# Side-chain chemistry of a minibinder against a LAGLIDADG homing endonuclease domain

A helical surface that mixes glycines and alanines with bulky nonpolar and charged residues poses a problem of both shape and solvation: a binder must follow its uneven contour while compensating for the water stripped from polar groups. Here the surface belongs to a homing endonuclease LAGLIDADG domain-containing protein, and its partner is a 63-residue minibinder. All structures are computer models, and all effects on binding are predicted from them rather than measured.

Target sequence: MGAPRGPDAFSAGFLIGLLVGEGHFGGDGRQPQVTLRMHVRHEKLFRWLEHVFPEGRLYGPYHHGGRDYYQWMARGDFLRRRLVPLVREHLPRLDDYAAARFRSMCDRYRLEPAGEPRPEPRESRRGGRRS

Starting binder: MSEKEKLLKELIEYAEKSKGLSKKEKRKAKRFLRFTWPPLSEKTLKNILKFTKVAFEIYEGDD

Predicted starting complex, target first:
Amino acid sequence: MGAPRGPDAFSAGFLIGLLVGEGHFGGDGRQPQVTLRMHVRHEKLFRWLEHVFPEGRLYGPYHHGGRDYYQWMARGDFLRRRLVPLVREHLPRLDDYAAARFRSMCDRYRLEPAGEPRPEPRESRRGGRRS
Amino acid sequence: MSEKEKLLKELIEYAEKSKGLSKKEKRKAKRFLRFTWPPLSEKTLKNILKFTKVAFEIYEGDD
Repeated sequence: MGAPRGPDAFSAGFLIGLLVGEGHFGGDGRQPQVTLRMHVRHEKLFRWLEHVFPEGRLYGPYHHGGRDYYQWMARGDFLRRRLVPLVREHLPRLDDYAAARFRSMCDRYRLEPAGEPRPEPRESRRGGRRS
Repeated sequence: MSEKEKLLKELIEYAEKSKGLSKKEKRKAKRFLRFTWPPLSEKTLKNILKFTKVAFEIYEGDD
């Protein structure tokens, strides 16, 4: 198993664990996005993320409807080249809910699984319910 | 010692034994953890520790 590109094991594990607990694997309908939204009291955490993952984007602080939060986002080339492969290396250890959300994002936005050949489409469900 | 303090201590031990962090980076990570952990929930800290262990297994051999 090769080392991931980018941060060391401690930083990688920290981010993955944080994303499982606090993150969202999603997107805007056109592009995949991985986000963290947490209260401004976590500012030092977000500054750490900026330092360790400089291609991520930190937004805020926002002050909306009595909520005070930062949003950290991975998108674009950073998400596709670095974060998605990193999460895939941890995929066997994700709980089922987290794994399902990650896979759903990857399927929707055509983010390929690391290290697996892409078979040609075989759709037994397309014709499996023959009438 | 509270459960969160136990989790933090274990995380600091992982940062200390990291092969991928320099001495300076280890000090920075420990200071970061000390200032960041109080507002994090126990559940989130458990997730962070779990995946720190997984990452060490993948990239450093966890010993």

Each candidate mutates the best design so far, which is replaced only when a candidate improves on it.

## Ile48 to Met and Glu60 to Gln

Mutating Ile48 to Met and Glu60 to Gln, both in helix 3, is likely a wash. Methionine covers target Phe14, Gly17 and Leu18 as isoleucine does, suggesting that either nonpolar chain serves. Gln60 largely loses contact with target Ala9.

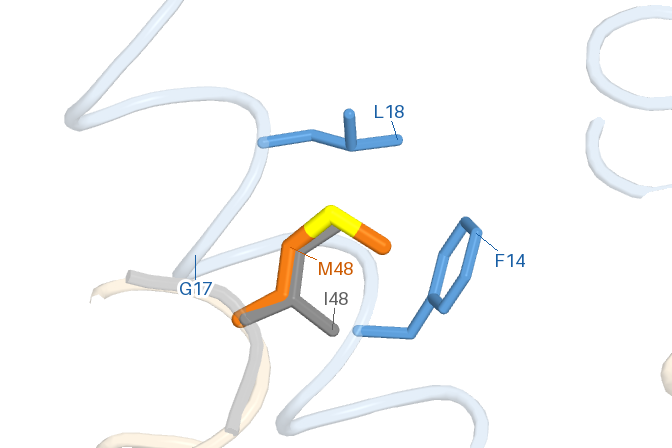
Ile48 to Met, with the old side chain gray, the new one orange, and target Phe14, Gly17 and Leu18 blue. Dashes in these pictures mark polar contacts in a single prediction; the discussion ignores those that don't recur across predictions.

## Tyr59 to Asp

The candidate carrying Tyr59 to Asp is predicted to bind more loosely than the starting design. In helix 3, tyrosine lies against target Ala9, Leu86 and Glu89 and hydrogen-bonds to the glutamate. Aspartate only grazes Ala9, and Glu89 may repel its charge.

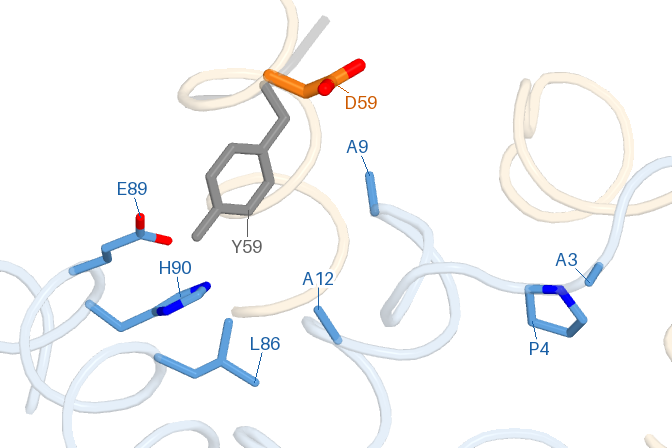
Tyr59 to Asp near target Ala9, Leu86, Glu89 and His90.

## Asn47 to Tyr and Phe51 to Tyr

The variant with Asn47 to Tyr and Phe51 to Tyr is computed to bind more favorably than the starting design, and both helix 3 mutations are carried forward. Where asparagine meets only target Gly17, Tyr47 also reaches Val20, Gly21 and Asp95. Tyr51 keeps most of phenylalanine's packing and adds hydrogen bonds to the target backbone at Arg93 and Asp95. Either mutation could be responsible.

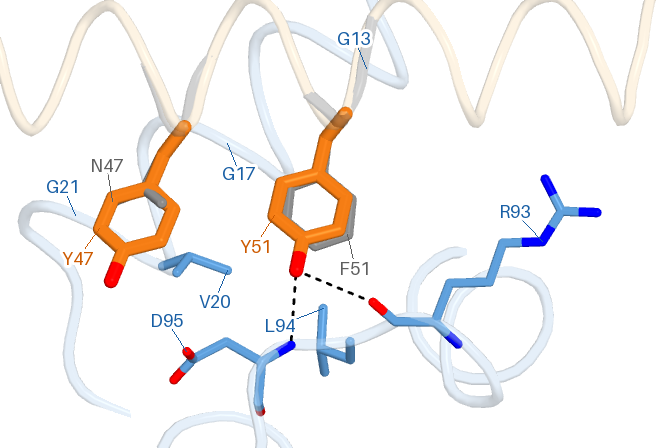
Asn47 to Tyr and Phe51 to Tyr with target Gly17, Val20, Gly21, Arg93 and Asp95.

## Tyr51 to Phe

Reverting Tyr51 to Phe probably makes little difference. The backbone hydrogen bonds disappear, but the ring still covers target Gly13, Ile16, Gly17, Val20 and Leu94. The preceding gain therefore appears to come from Tyr47, perhaps because target glycines let its ring lie close against the helix. Tyr51 stays in the design.

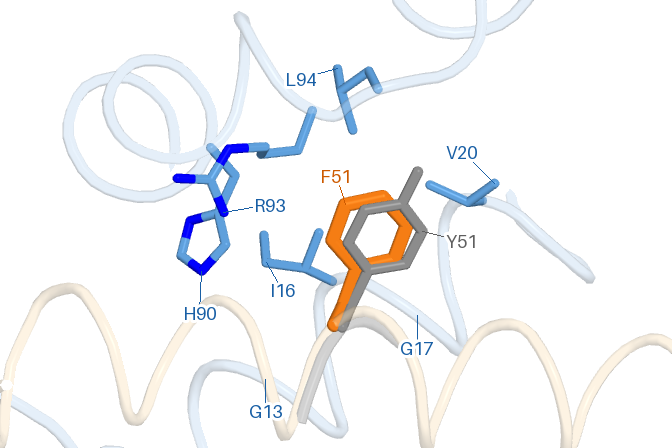
Tyr51 to Phe among target Gly13, Ile16, Gly17, Val20 and Leu94.

## Glu57 to Gly

With Glu57 to Gly, the result is predicted to be a far looser binder than the best design so far. The salt bridge to target Arg93 vanishes, and nearby binder residues Ile58 and Tyr59 also lose contacts. Glycine may both remove a charge pair and destabilize the end of helix 3.

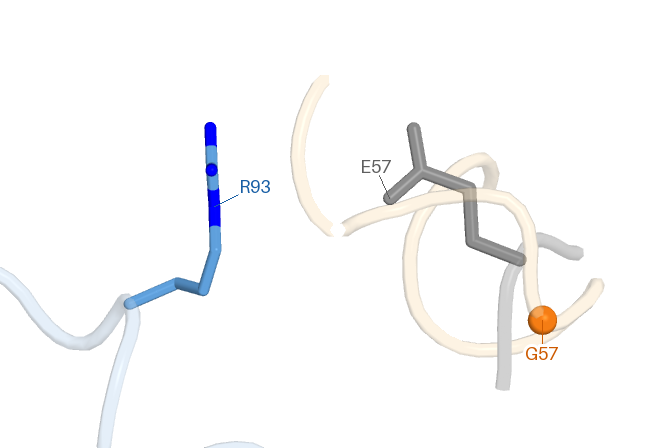
Glu57 to Gly opposite target Arg93.

## Leu21 to Asn and Phe56 to Arg

In simulations, the variant combining Leu21 to Asn and Phe56 to Arg is predicted to bind much less favorably. Both original side chains, one in a loop and one in helix 3, touch target Phe10, and neither replacement does. Asn21 gains a hydrogen bond to target Asp8, apparently poor compensation for the nonpolar packing, although the two mutations' effects cannot be separated.

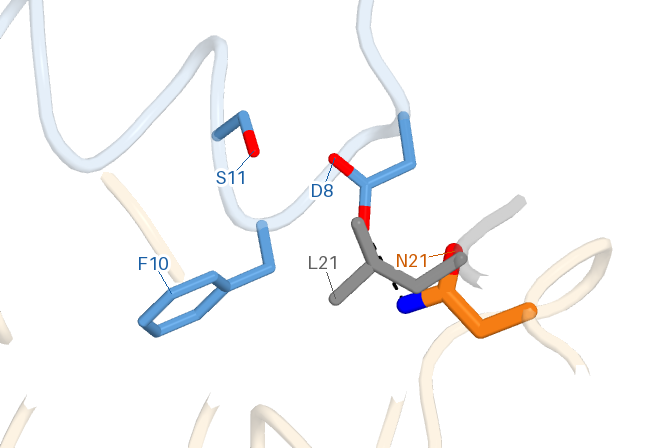
Leu21 to Asn beside target Asp8, Phe10 and Ser11.

## Pro39 to Phe

Pro39 to Phe, in helix 2, is likely an improvement and joins the two tyrosines in the best design so far. Proline touches target Arg41 and His42, whereas phenylalanine touches only Arg41, so the contacts alone do not explain the gain. One possibility is a favorable interaction between the aromatic face and the cationic arginine.

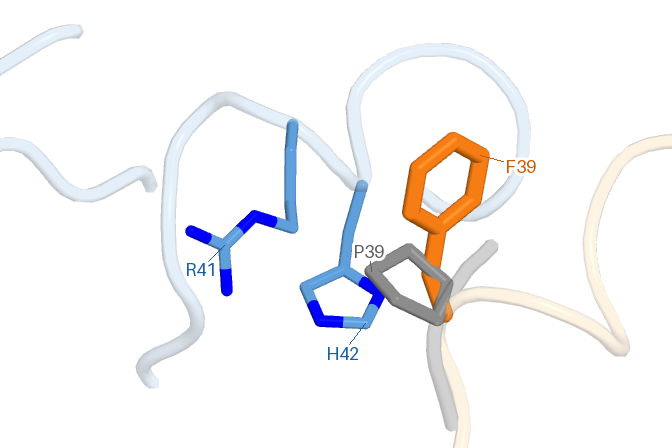
Pro39 to Phe beside target Arg41 and His42.

## Ser18 to Val

The Ser18 to Val candidate is expected to bind about as tightly as the best design so far. The loop serine only brushes target Asp8, while valine rests against Asp8, Ala9 and Phe10. Binder Leu21 loses its own contact with Phe10, so one interaction may simply replace another.

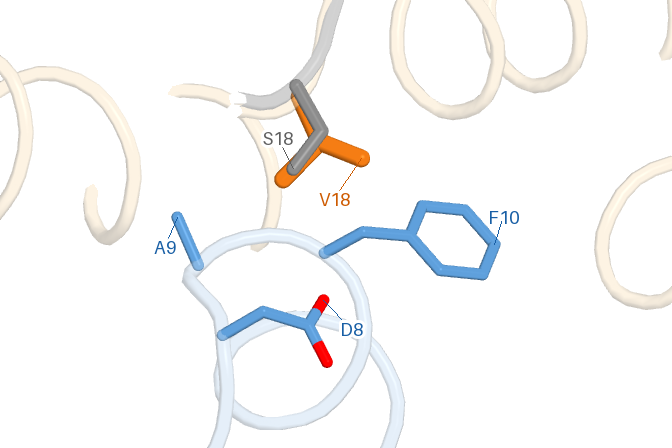
Ser18 to Val near target Asp8, Ala9 and Phe10.

## Ile58 to Asp

In the modelled complex, the Ile58 to Asp variant is expected to bind less favorably. Isoleucine leans from helix 3 onto target His90, whereas aspartate scarcely reaches His90 or Glu89. Lost packing and the proximity of two carboxylates are both plausible causes.

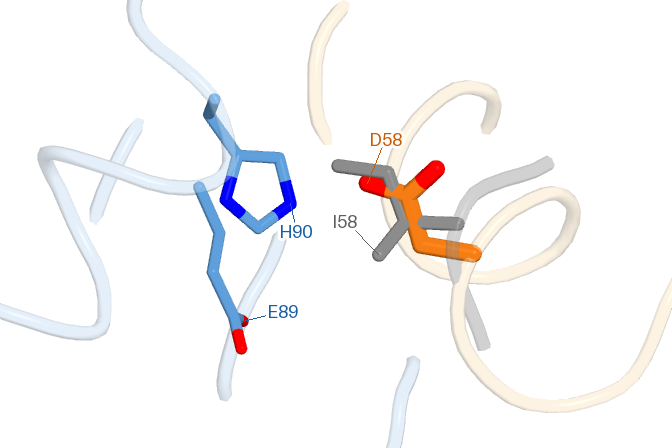
Ile58 to Asp opposite target Glu89 and His90.

## Phe39 to Gln

Phe39 to Gln is likely a setback. Glutamine makes only glancing contact with target Arg41 and His42, in place of the ring's packing against Arg41. This suggests that the earlier benefit owes something to the ring, beyond the removal of proline.

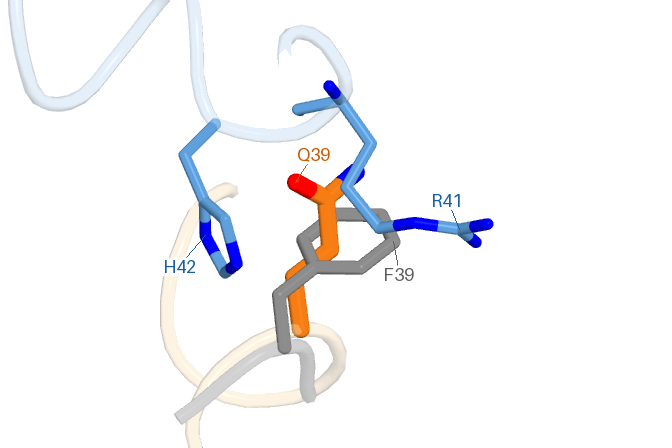
Phe39 to Gln beside target Arg41 and His42.

## Phe32 to Asp

Changing Phe32 to Asp yields a binder predicted to be looser than the best design so far. From helix 2, phenylalanine packs into the hydrophobic cluster of target Phe14, Leu45 and Trp48. Aspartate contacts target Lys44 instead, presumably because a carboxylate is costly to bury among nonpolar groups.

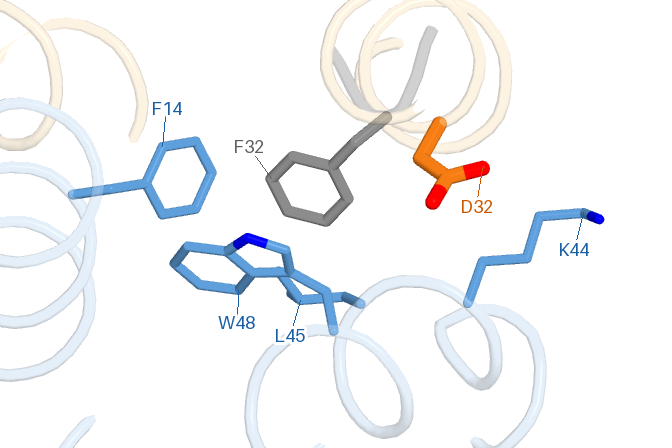
Phe32 to Asp with target Phe14, Lys44, Leu45 and Trp48.

## Ser18 to His

Simulated with the target, the Ser18 to His variant is predicted to bind far less favorably. Neither side chain makes much contact, but binder Ala15 loses target Phe10, and binder Glu25 approaches the like charge of target Asp8. Since valine is tolerated, the larger imidazole may be disturbing how the binder sits.

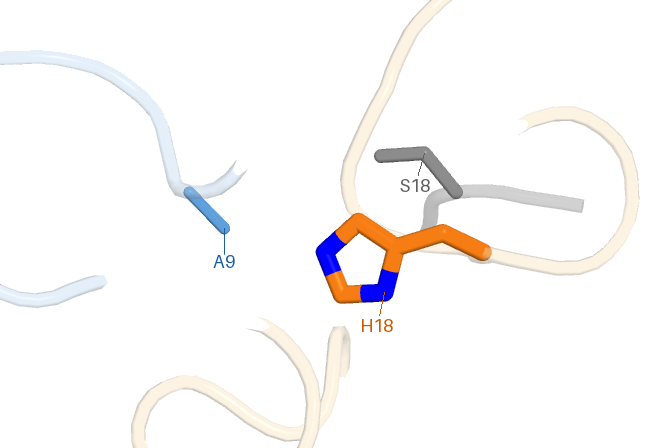
Ser18 to His near target Ala9, with the old binder superimposed on the new pose.

## Leu40 to Phe and Ala55 to Gly

Pairing Leu40 to Phe with Ala55 to Gly is probably a step backward. The loop phenylalanine retains target Leu45 and adds Leu18, Met38 and His42, while glycine gives up alanine's packing against target Ala9. Losing that methyl group from helix 3 may outweigh the new contacts, but neither mutation is tested alone.

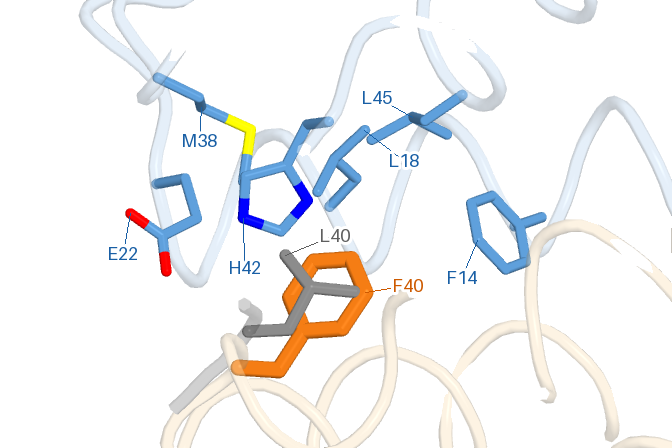
Leu40 to Phe among target Leu18, Met38, His42 and Leu45.

## Gly20 to Asp

For Gly20 to Asp, computed binding is about as tight as that of the best design so far. This loop position gains firmer contact with target Asp8, while binder Leu21 loses target Phe10. Surrounding water may soften the repulsion between the aspartates.

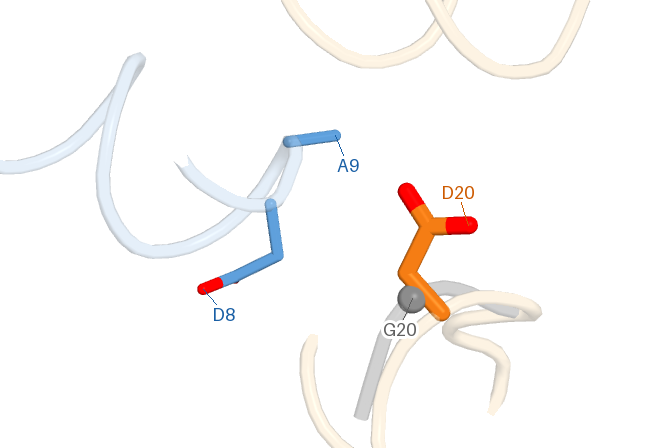
Gly20 to Asp near target Asp8 and Ala9.

## Ile48 to Ser

In simulations, the Ile48 to Ser variant is predicted to bind less favorably. Serine still touches target Phe14 but no longer reaches Gly17. Together with the tolerance of methionine, this implies that the position needs nonpolar bulk.

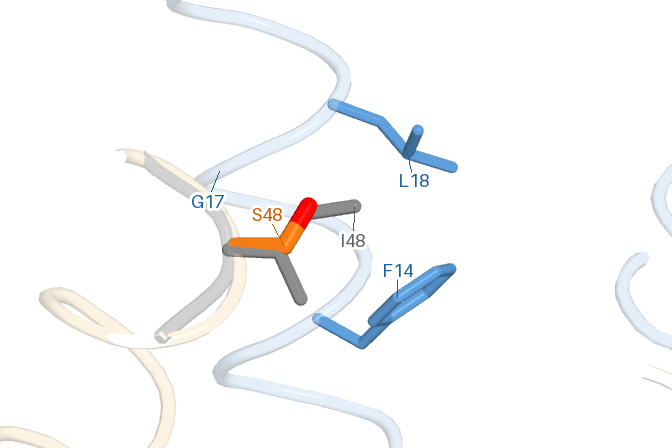
Ile48 to Ser opposite target Phe14, Gly17 and Leu18.

## Phe32 to Tyr

Phe32 to Tyr is likely detrimental. Tyrosine keeps target Trp48 but loses Phe14 and Leu45. As with aspartate, the cluster seems to accommodate a polar group poorly, even a single hydroxyl.

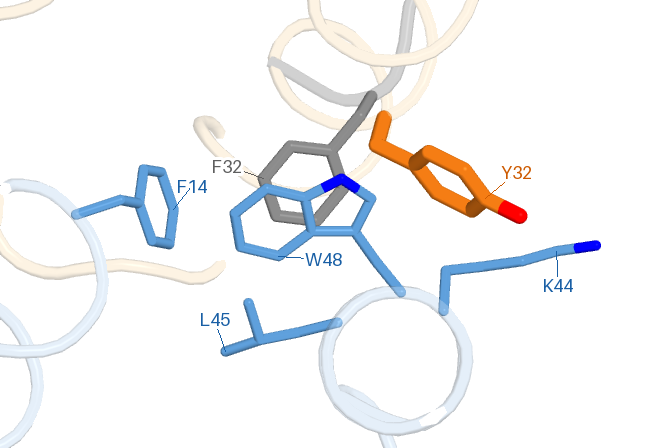
Phe32 to Tyr with target Phe14, Lys44, Leu45 and Trp48.

## Phe39 to Tyr and Leu40 to Phe

The candidate with Phe39 to Tyr and Leu40 to Phe is predicted to bind about as tightly as the best design so far. Tyr39 preserves aromatic contact with target Arg41, and Phe40 extends from target Leu45 to Phe14, Leu18, Met38 and His42, without net benefit. This hints that Gly55 is the liability in the earlier pairing.

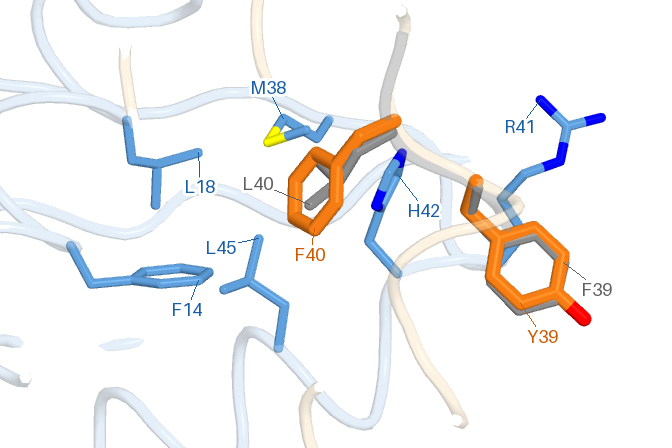
Phe39 to Tyr and Leu40 to Phe with target Phe14, Leu18, Met38, Arg41, His42 and Leu45.

## Tyr47 to Asn and Tyr51 to Asn

In the modelled complex, the variant with Tyr47 to Asn and Tyr51 to Asn is expected to bind less favorably. Asn47 loses target Gly21, while Asn51 loses target Val20, Leu94 and the backbone hydrogen bond to Asp95. The small amides probably cover this surface less well than rings do, though their separate contributions are unresolved.

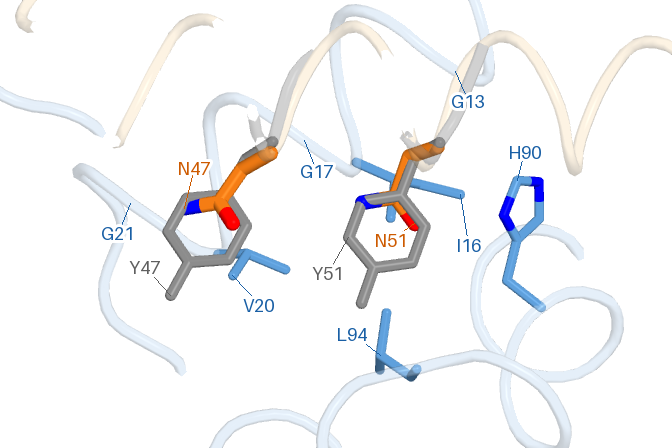
Tyr47 to Asn and Tyr51 to Asn with target Gly13, Gly17, Val20, Gly21 and Leu94.

## The design with Pro39 to Phe, Asn47 to Tyr and Phe51 to Tyr

The best design overall carries these three mutations. It is predicted to bind better than the starting design, and its interface is modelled with confidence.

Final sequence: MSEKEKLLKELIEYAEKSKGLSKKEKRKAKRFLRFTWPFLSEKTLKYILKYTKVAFEIYEGDD

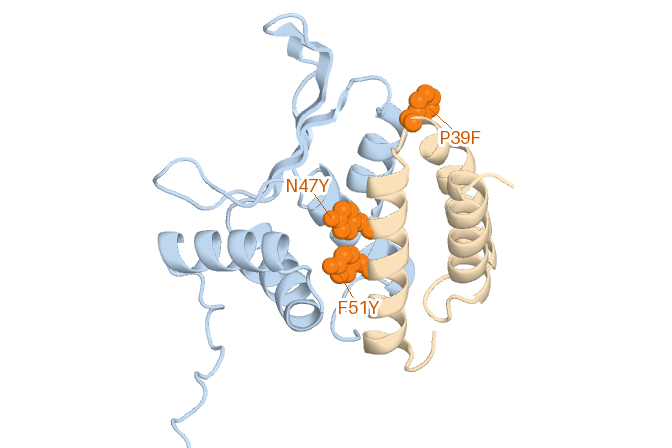
The whole final complex, with the target pale blue, the binder pale orange and the mutated side chains as orange spheres.

The predictions favor a binder whose helix 3 covers the target's glycine-rich helix with aromatic rings at positions 47 and 51 and a sizeable nonpolar chain at 48. The hydroxyl at 51 appears optional. Further along, they favor Glu57 paired with target Arg93, Ile58 against target His90, and Tyr59 reaching target Leu86 and Glu89. Helix 2 does best with phenylalanine at 32, in the target's Phe14, Leu45 and Trp48 cluster, and an aromatic residue at 39, against target Arg41. Binder Leu21, Ala55 and Phe56 also seem worth keeping, though that evidence comes from paired mutations.

The models disfavor polar replacements at binder positions 32 and 48, aspartate at 58 or 59, glycine in helix 3 and histidine at 18. Added contacts from loop positions 18, 20 and 40 bring no predicted gain in the candidates examined.